Client: The target is a STAS domain-containing protein from Streptomyces.

Target sequence: MPHADGLRVNMIADCDACAVVRVSGALDHAGEQFFRTTMGGHVDAGYRYVVLDCSALVYCNSRGLNCLLGLHWLLSRRRGRLLLACVGRRVLWMLEHTGSKEVLAVFPTVTRALASLPVAHRPTWPPPHPVSAGPGA

Starting minibinder: PPTEEEIIKALKEFMKKIREATKKVKKLKKEGTEEAKKEIKELLEELKKMKVELARIPGADEERTKALDLLIKLLRLVKGN

The two are predicted to dock like this:
Amino acid sequence: MPHADGLRVNMIADCDACAVVRVSGALDHAGEQFFRTTMGGHVDAGYRYVVLDCSALVYCNSRGLNCLLGLHWLLSRRRGRLLLACVGRRVLWMLEHTGSKEVLAVFPTVTRALASLPVAHRPTWPPPHPVSAGPGA
Amino acid sequence: PPTEEEIIKALKEFMKKIREATKKVKKLKKEGTEEAKKEIKELLEELKKMKVELARIPGADEERTKALDLLIKLLRLVKGN
Repeated sequence: MPHADGLRVNMIADCDACAVVRVSGALDHAGEQFFRTTMGGHVDAGYRYVVLDCSALVYCNSRGLNCLLGLHWLLSRRRGRLLLACVGRRVLWMLEHTGSKEVLAVFPTVTRALASLPVAHRPTWPPPHPVSAGPGA
Repeated sequence: PPTEEEIIKALKEFMKKIREATKKVKKLKKEGTEEAKKEIKELLEELKKMKVELARIPGADEERTKALDLLIKLLRLVKGN
């Protein structure tokens, strides 16, 4: 359910107005609407600080970059922040050479991104149970 | 704040500059001199500054996507030698 054409967008932690959202796969024309709708929903739900865990984001083209910039502006209007974490070298190259790192905040890890936020907004990281618990062990 | 019409006009101008730079880069890559490499770097820095300024203003998603596509293609052309 939380994906379209090889793009997955999963909230994996949250605390107060902060959400850590893992983006997996390809952020391109096929995933664009799903990304915008899903992240727009989180902003509408009141999240102001969004950390995108990009460790599994393997592809991002011009449409994907525009999605990230659009989310940046949406959060900025709500007096929030978009923070990109664990960006792979291919995507980082694009951000650097298009000048997008002047606009998008990029961090090497989720921990470092969370450290830039007030303590009250920092979810427990890593989450204590990233997968469903088994039947009563 | 600029109007959407003003943003679209600026993005169309940016796309024109990218297309002109792409033609120049193709010629300069054939030359292969240190002077040509320096000129390519200067062209890319100018386009990067324009992109950063335009990225500070939201709107015109379709034109913005087209401009980014052209810029990324140019960057791949430069990297590909």

Consultant: Every structure and binding verdict here comes from computation rather than experiment.

Client: Binder Asp69 grazes target Ser62. True or false: mutating aspartate 69 to tyrosine changes binding very little.

Consultant: False; predicted binding deteriorates sharply. The mutant has no reliable placement, so its contacts are unknown. The ring may be too bulky here.

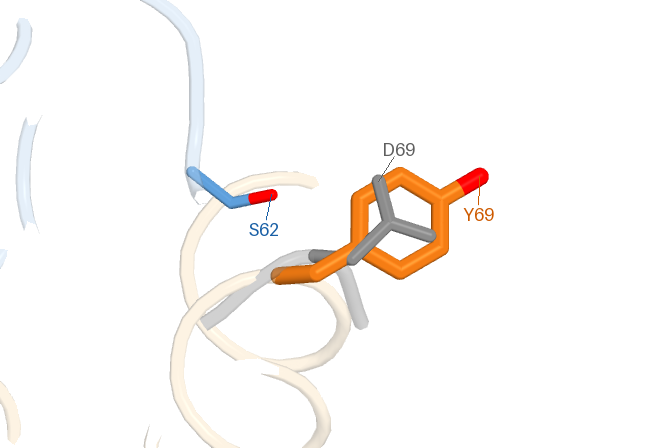
Aspartate 69 to tyrosine, overlaid on the earlier pose near target Ser62, with the old side chain gray, the new orange and target residues blue. Dashes in these pictures mark polar contacts in a single prediction; the discussion ignores those that don't recur across predictions.

Client: Binder Leu68 rests against target Ser62, Leu65 and Asn66. Does leucine 68 to methionine improve on the starting design?

Consultant: No, predicted binding declines. The pose becomes uncertain; flexible methionine may fill this spot less firmly than leucine.

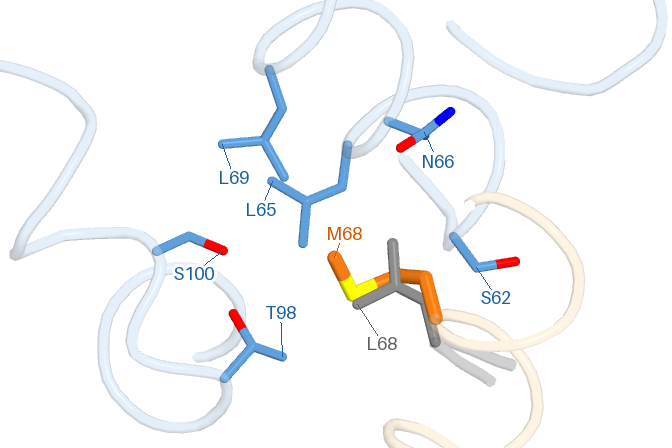
Leucine 68 to methionine, with target Ser62, Leu65, Asn66 and Leu69.

Client: Binder Leu71 lies against target Thr98. How would leucine 71 to phenylalanine change the interaction?

Consultant: It is predicted to strengthen it, and this mutant becomes the working design. Phe71 still meets Thr98, and binder Thr65 gains contact with target Ser62. The larger ring probably fills the space better.

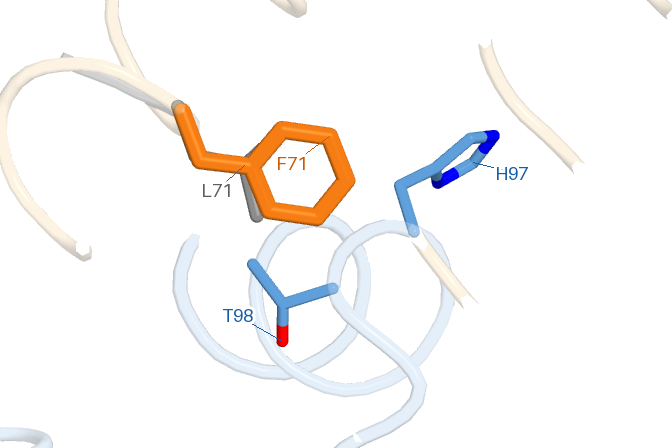
Leucine 71 to phenylalanine, beside target His97 and Thr98.

Client: Binder Lys79 leans on target Trp93. True or false: lysine 79 to leucine makes little difference to the working design.

Consultant: False; modelled binding deteriorates. Leucine touches target Trp93 and His97, but binder Arg56 loses target Trp73, and binder Thr65 loses target Ser62. Those losses may outweigh the local gain.

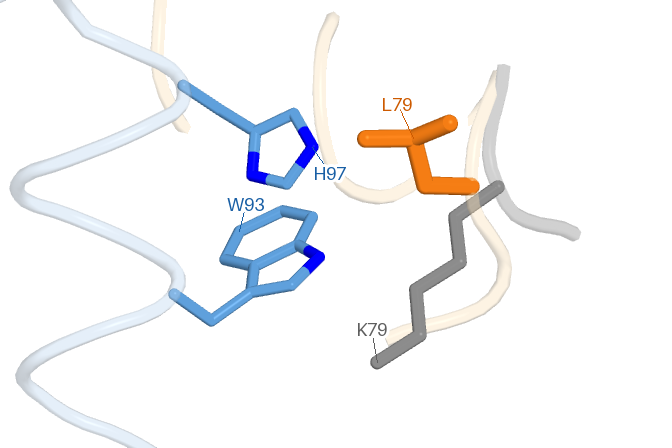
Lysine 79 to leucine, with target Trp93 and His97.

Client: Back to binder Leu68, against target Ser62, Leu65 and Asn66. Does leucine 68 to valine improve on the working design?

Consultant: No, predicted binding falls steeply. No dependable pose emerges; valine is hydrophobic too, but perhaps too short to reach those partners.

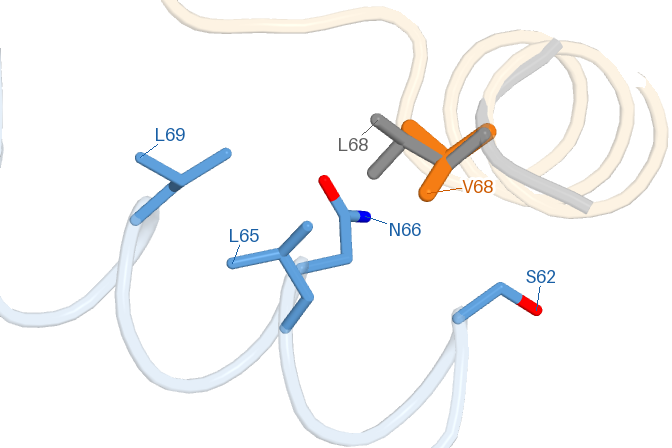
Leucine 68 to valine, facing target Ser62, Leu65, Asn66 and Leu69.

Client: Binder Arg76 only brushes target Trp93. How would arginine 76 to alanine change the interaction?

Consultant: It is expected to weaken it. Alanine makes no lasting target contact, and the binder's Arg56 and Thr65 lose target Trp73 and Ser62, respectively. Even a light touch may help seat the binder.

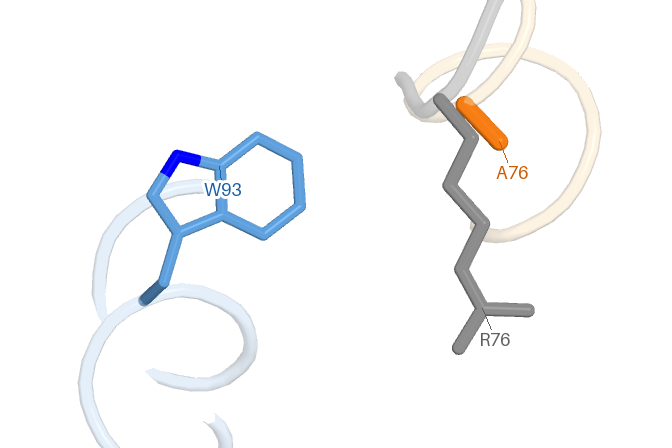
Arginine 76 to alanine, near target Trp93.

Client: True or false: leucine 68 to asparagine, replacing the side chain against target Ser62, Leu65 and Asn66, changes binding very little.

Consultant: False; computed binding deteriorates greatly. The mutant cannot be placed with confidence. Despite the polar neighbors, this site seems to need more reach and nonpolar surface than a short amide offers.

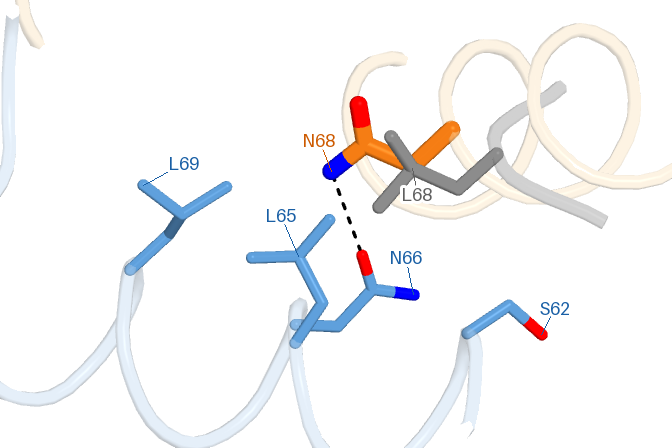
Leucine 68 to asparagine, with target Ser62, Leu65, Asn66 and Leu69.

Client: Binder Asp61 lightly touches target Arg36 and Asn66. Does aspartate 61 to phenylalanine improve binding?

Consultant: No, predicted binding declines. Phe61 meets target Glu32 and Asn66, with a backbone hydrogen bond to the latter, while binder Arg56 loses target Trp73. Removing a negative charge near Arg36 may cost more than the ring adds.

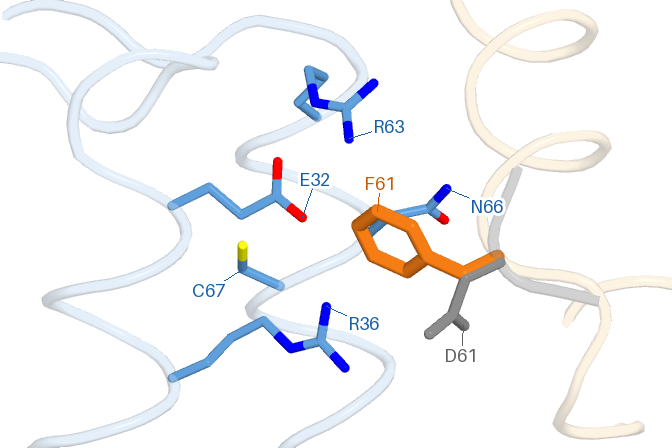
Aspartate 61 to phenylalanine, among target Glu32, Arg36, Arg63 and Asn66.

Client: Arg56, on the binder's second helix, lies against target Trp73. How would arginine 56 to methionine change the interaction?

Consultant: It would weaken it, by the predictions. Methionine hardly reaches Trp73. Arginine's length and flat, charged tip probably suit the aromatic ring better.

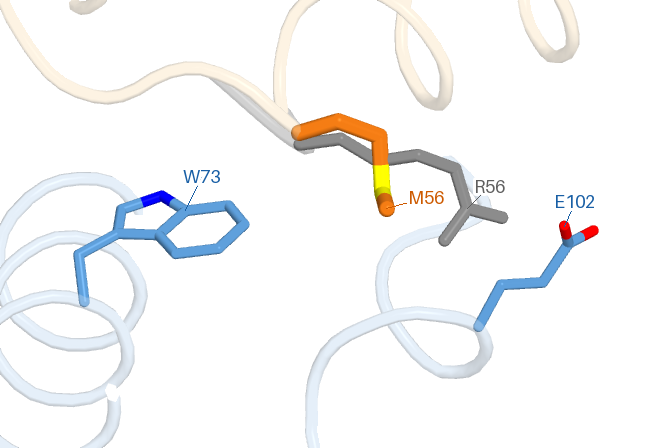
Arginine 56 to methionine, with target Trp73 and Glu102.

Client: Ile57, in a binder loop, skims target Trp73. True or false: isoleucine 57 to alanine changes binding very little.

Consultant: True; predicted binding is about the same, and the working design keeps isoleucine. Alanine also skims Trp73, suggesting that this side chain contributes little to the interface.

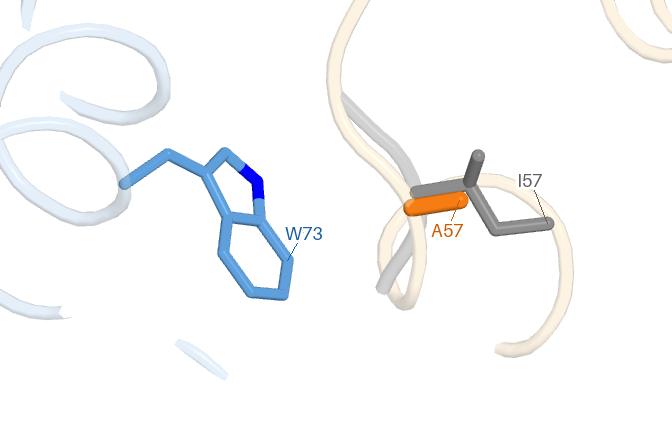
Isoleucine 57 to alanine, near target Trp73.

Client: Binder Phe71 sits against target Thr98. Does phenylalanine 71 to tyrosine improve on the working design?

Consultant: No, modelled binding declines sharply. Tyr71 keeps Thr98 and hydrogen-bonds to the target backbone at His97, as binder Lys48 now does at Glu96. Binder Arg56 and Thr65 lose target Trp73 and Ser62. The hydroxyl may shift the binder, but the contacts don't explain so large a drop.

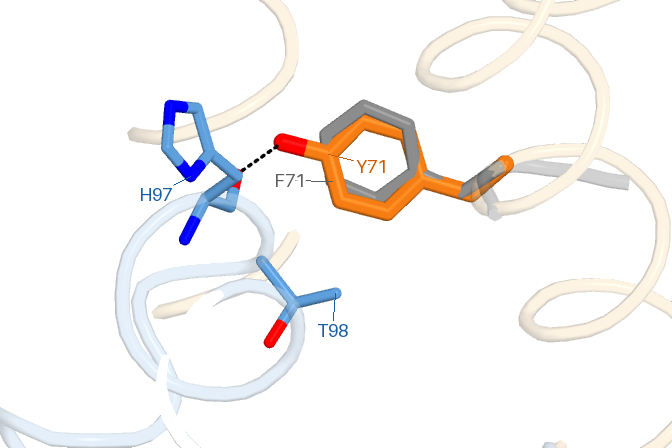
Phenylalanine 71 to tyrosine, beside target His97 and Thr98.

Client: Binder Thr65 touches target Ser62 and Arg63 and hydrogen-bonds to Asn66. How would threonine 65 to valine change the interaction?

Consultant: It is predicted to strengthen it, so Val65 joins Phe71 in the working design. Valine nestles against Arg63 and Asn66, and binder Arg76 settles onto target Trp93. Swapping hydroxyl for methyl preserves the shape and may make the side chain easier to bury, offsetting the lost hydrogen bond.

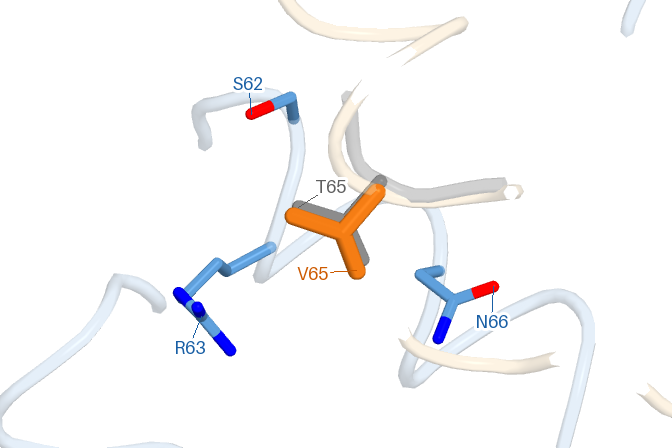
Threonine 65 to valine, with target Ser62, Arg63 and Asn66.

Client: Pro58, in the binder loop, rests on target Trp73. True or false: proline 58 to glycine leaves binding much the same.

Consultant: False; computed binding deteriorates. Glycine scarcely touches Trp73. Losing proline's ring probably removes a packing surface and loosens the loop.

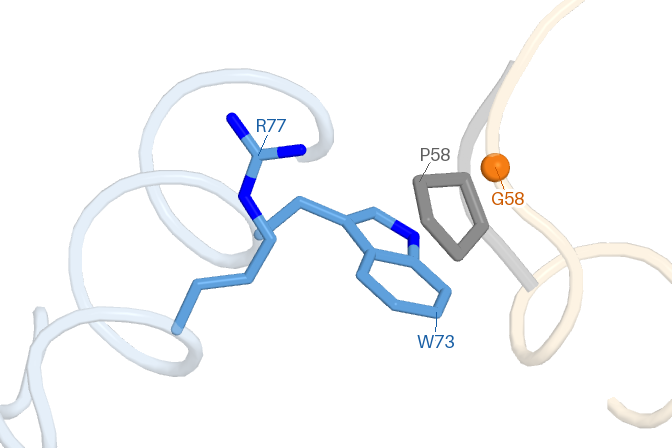
Proline 58 to glycine, near target Trp73 and Arg77.

Client: Lys51, on the binder's second helix, contacts target Thr98 and hydrogen-bonds to Ser100. Does lysine 51 to phenylalanine improve binding?

Consultant: Yes, predicted binding improves greatly, and Phe51 enters the working design. It keeps Thr98 without the Ser100 bond. Binder Lys48 gains a hydrogen bond to the backbone of target Glu96, and binder Arg56 a salt bridge with target Glu102. A nonpolar ring may sit more comfortably here than a charge, helping its neighbors engage.

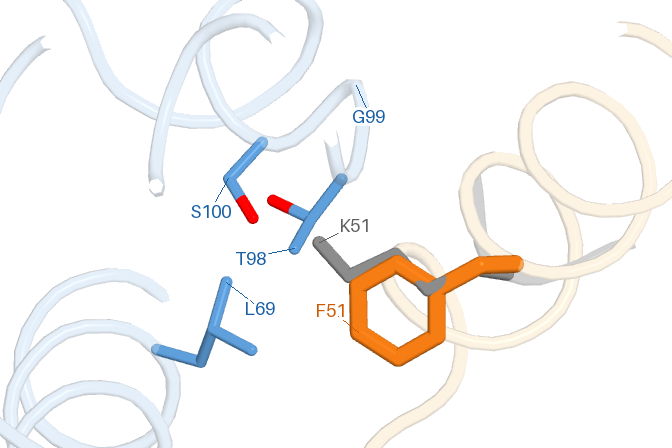
Lysine 51 to phenylalanine, with target Leu69, Thr98, Gly99 and Ser100.

Client: Binder Leu68 now touches target Ser62 and Leu65. How would leucine 68 to tyrosine change the interaction?

Consultant: It likely wouldn't, according to the predictions, so leucine stays. Tyrosine adds target Asn66 and Leu69, and binder Phe51 adds target Leu65, Gly99 and Ser100, but the new Lys48 hydrogen bond and Arg56 salt bridge disappear. Gains and losses seem to cancel.

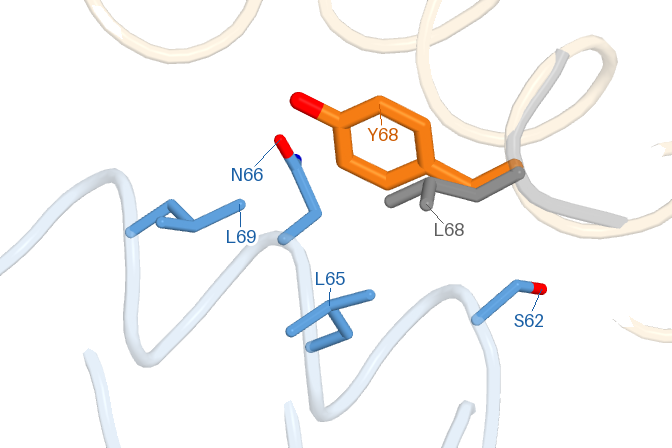
Leucine 68 to tyrosine, facing target Ser62, Leu65, Asn66 and Leu69.

Client: Binder Phe71 still meets target Thr98. True or false: with Val65 and Phe51 in the binder, phenylalanine 71 to tyrosine changes binding very little.

Consultant: True; predicted binding is on a par, and phenylalanine stays. Tyr71 again touches Thr98 and bonds to the backbone of target His97, while binder Lys48 loses its bond to target Glu96. The same mutation was very costly earlier, so its effect apparently depends on the surrounding residues.

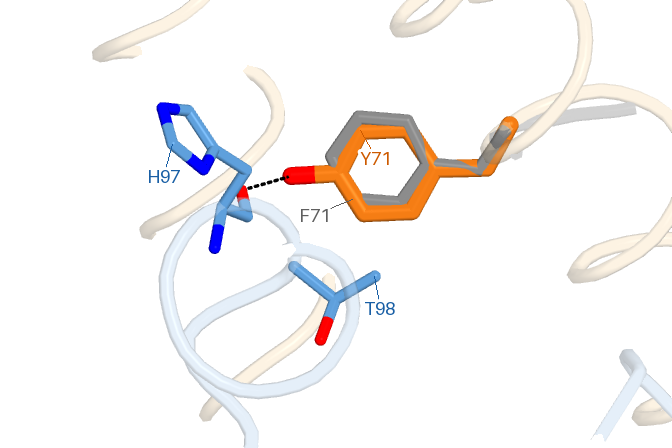
Phenylalanine 71 to tyrosine, with target His97 and Thr98.

Client: Which design is best overall?

Consultant: The one combining leucine 71 to phenylalanine, threonine 65 to valine and lysine 51 to phenylalanine. It has a confidently modelled interface and is predicted to bind far better than the start.

Its sequence: PPTEEEIIKALKEFMKKIREATKKVKKLKKEGTEEAKKEIKELLEELKKMFVELARIPGADEERVKALDLFIKLLRLVKGN

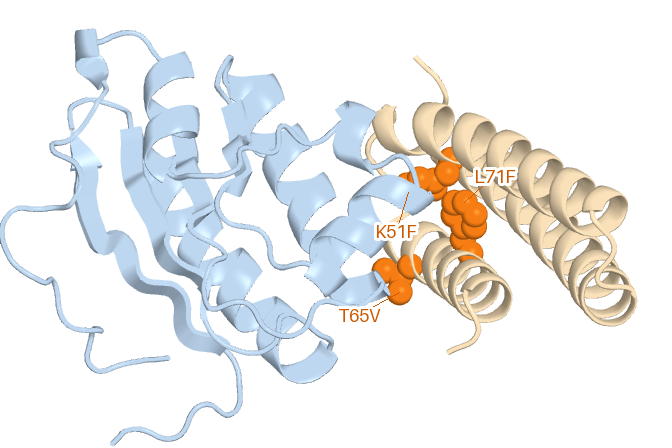
The final complex, with the target pale blue, the binder pale orange and the mutated side chains as orange spheres.

Client: What does this target want from a binder?

Consultant: The predictions favor phenylalanines at binder positions 51 and 71 against target Thr98, valine at 65 against target Arg63 and Asn66, and leucine at 68 against target Ser62 and Leu65, though tyrosine is tolerated there in the final background. Binder Val52, Ala55, Ile72 and Leu75 add nonpolar contacts, untested by mutation.

Around that center, they favor binder Pro58 on target Trp73, binder Arg56 paired with target Glu102, and the binder's long Arg76 and Lys79 on target Trp93. Binder Asp61 and Glu62 form salt bridges with target Arg36 and Arg63.

In the binder, they disfavor valine, asparagine or methionine at 68, aromatic replacements for Asp61 and Asp69, and shortening Arg56, Pro58, Arg76 or Lys79. Tyrosine at 71 is neutral at best: an extra hydrogen bond does not guarantee better predicted binding.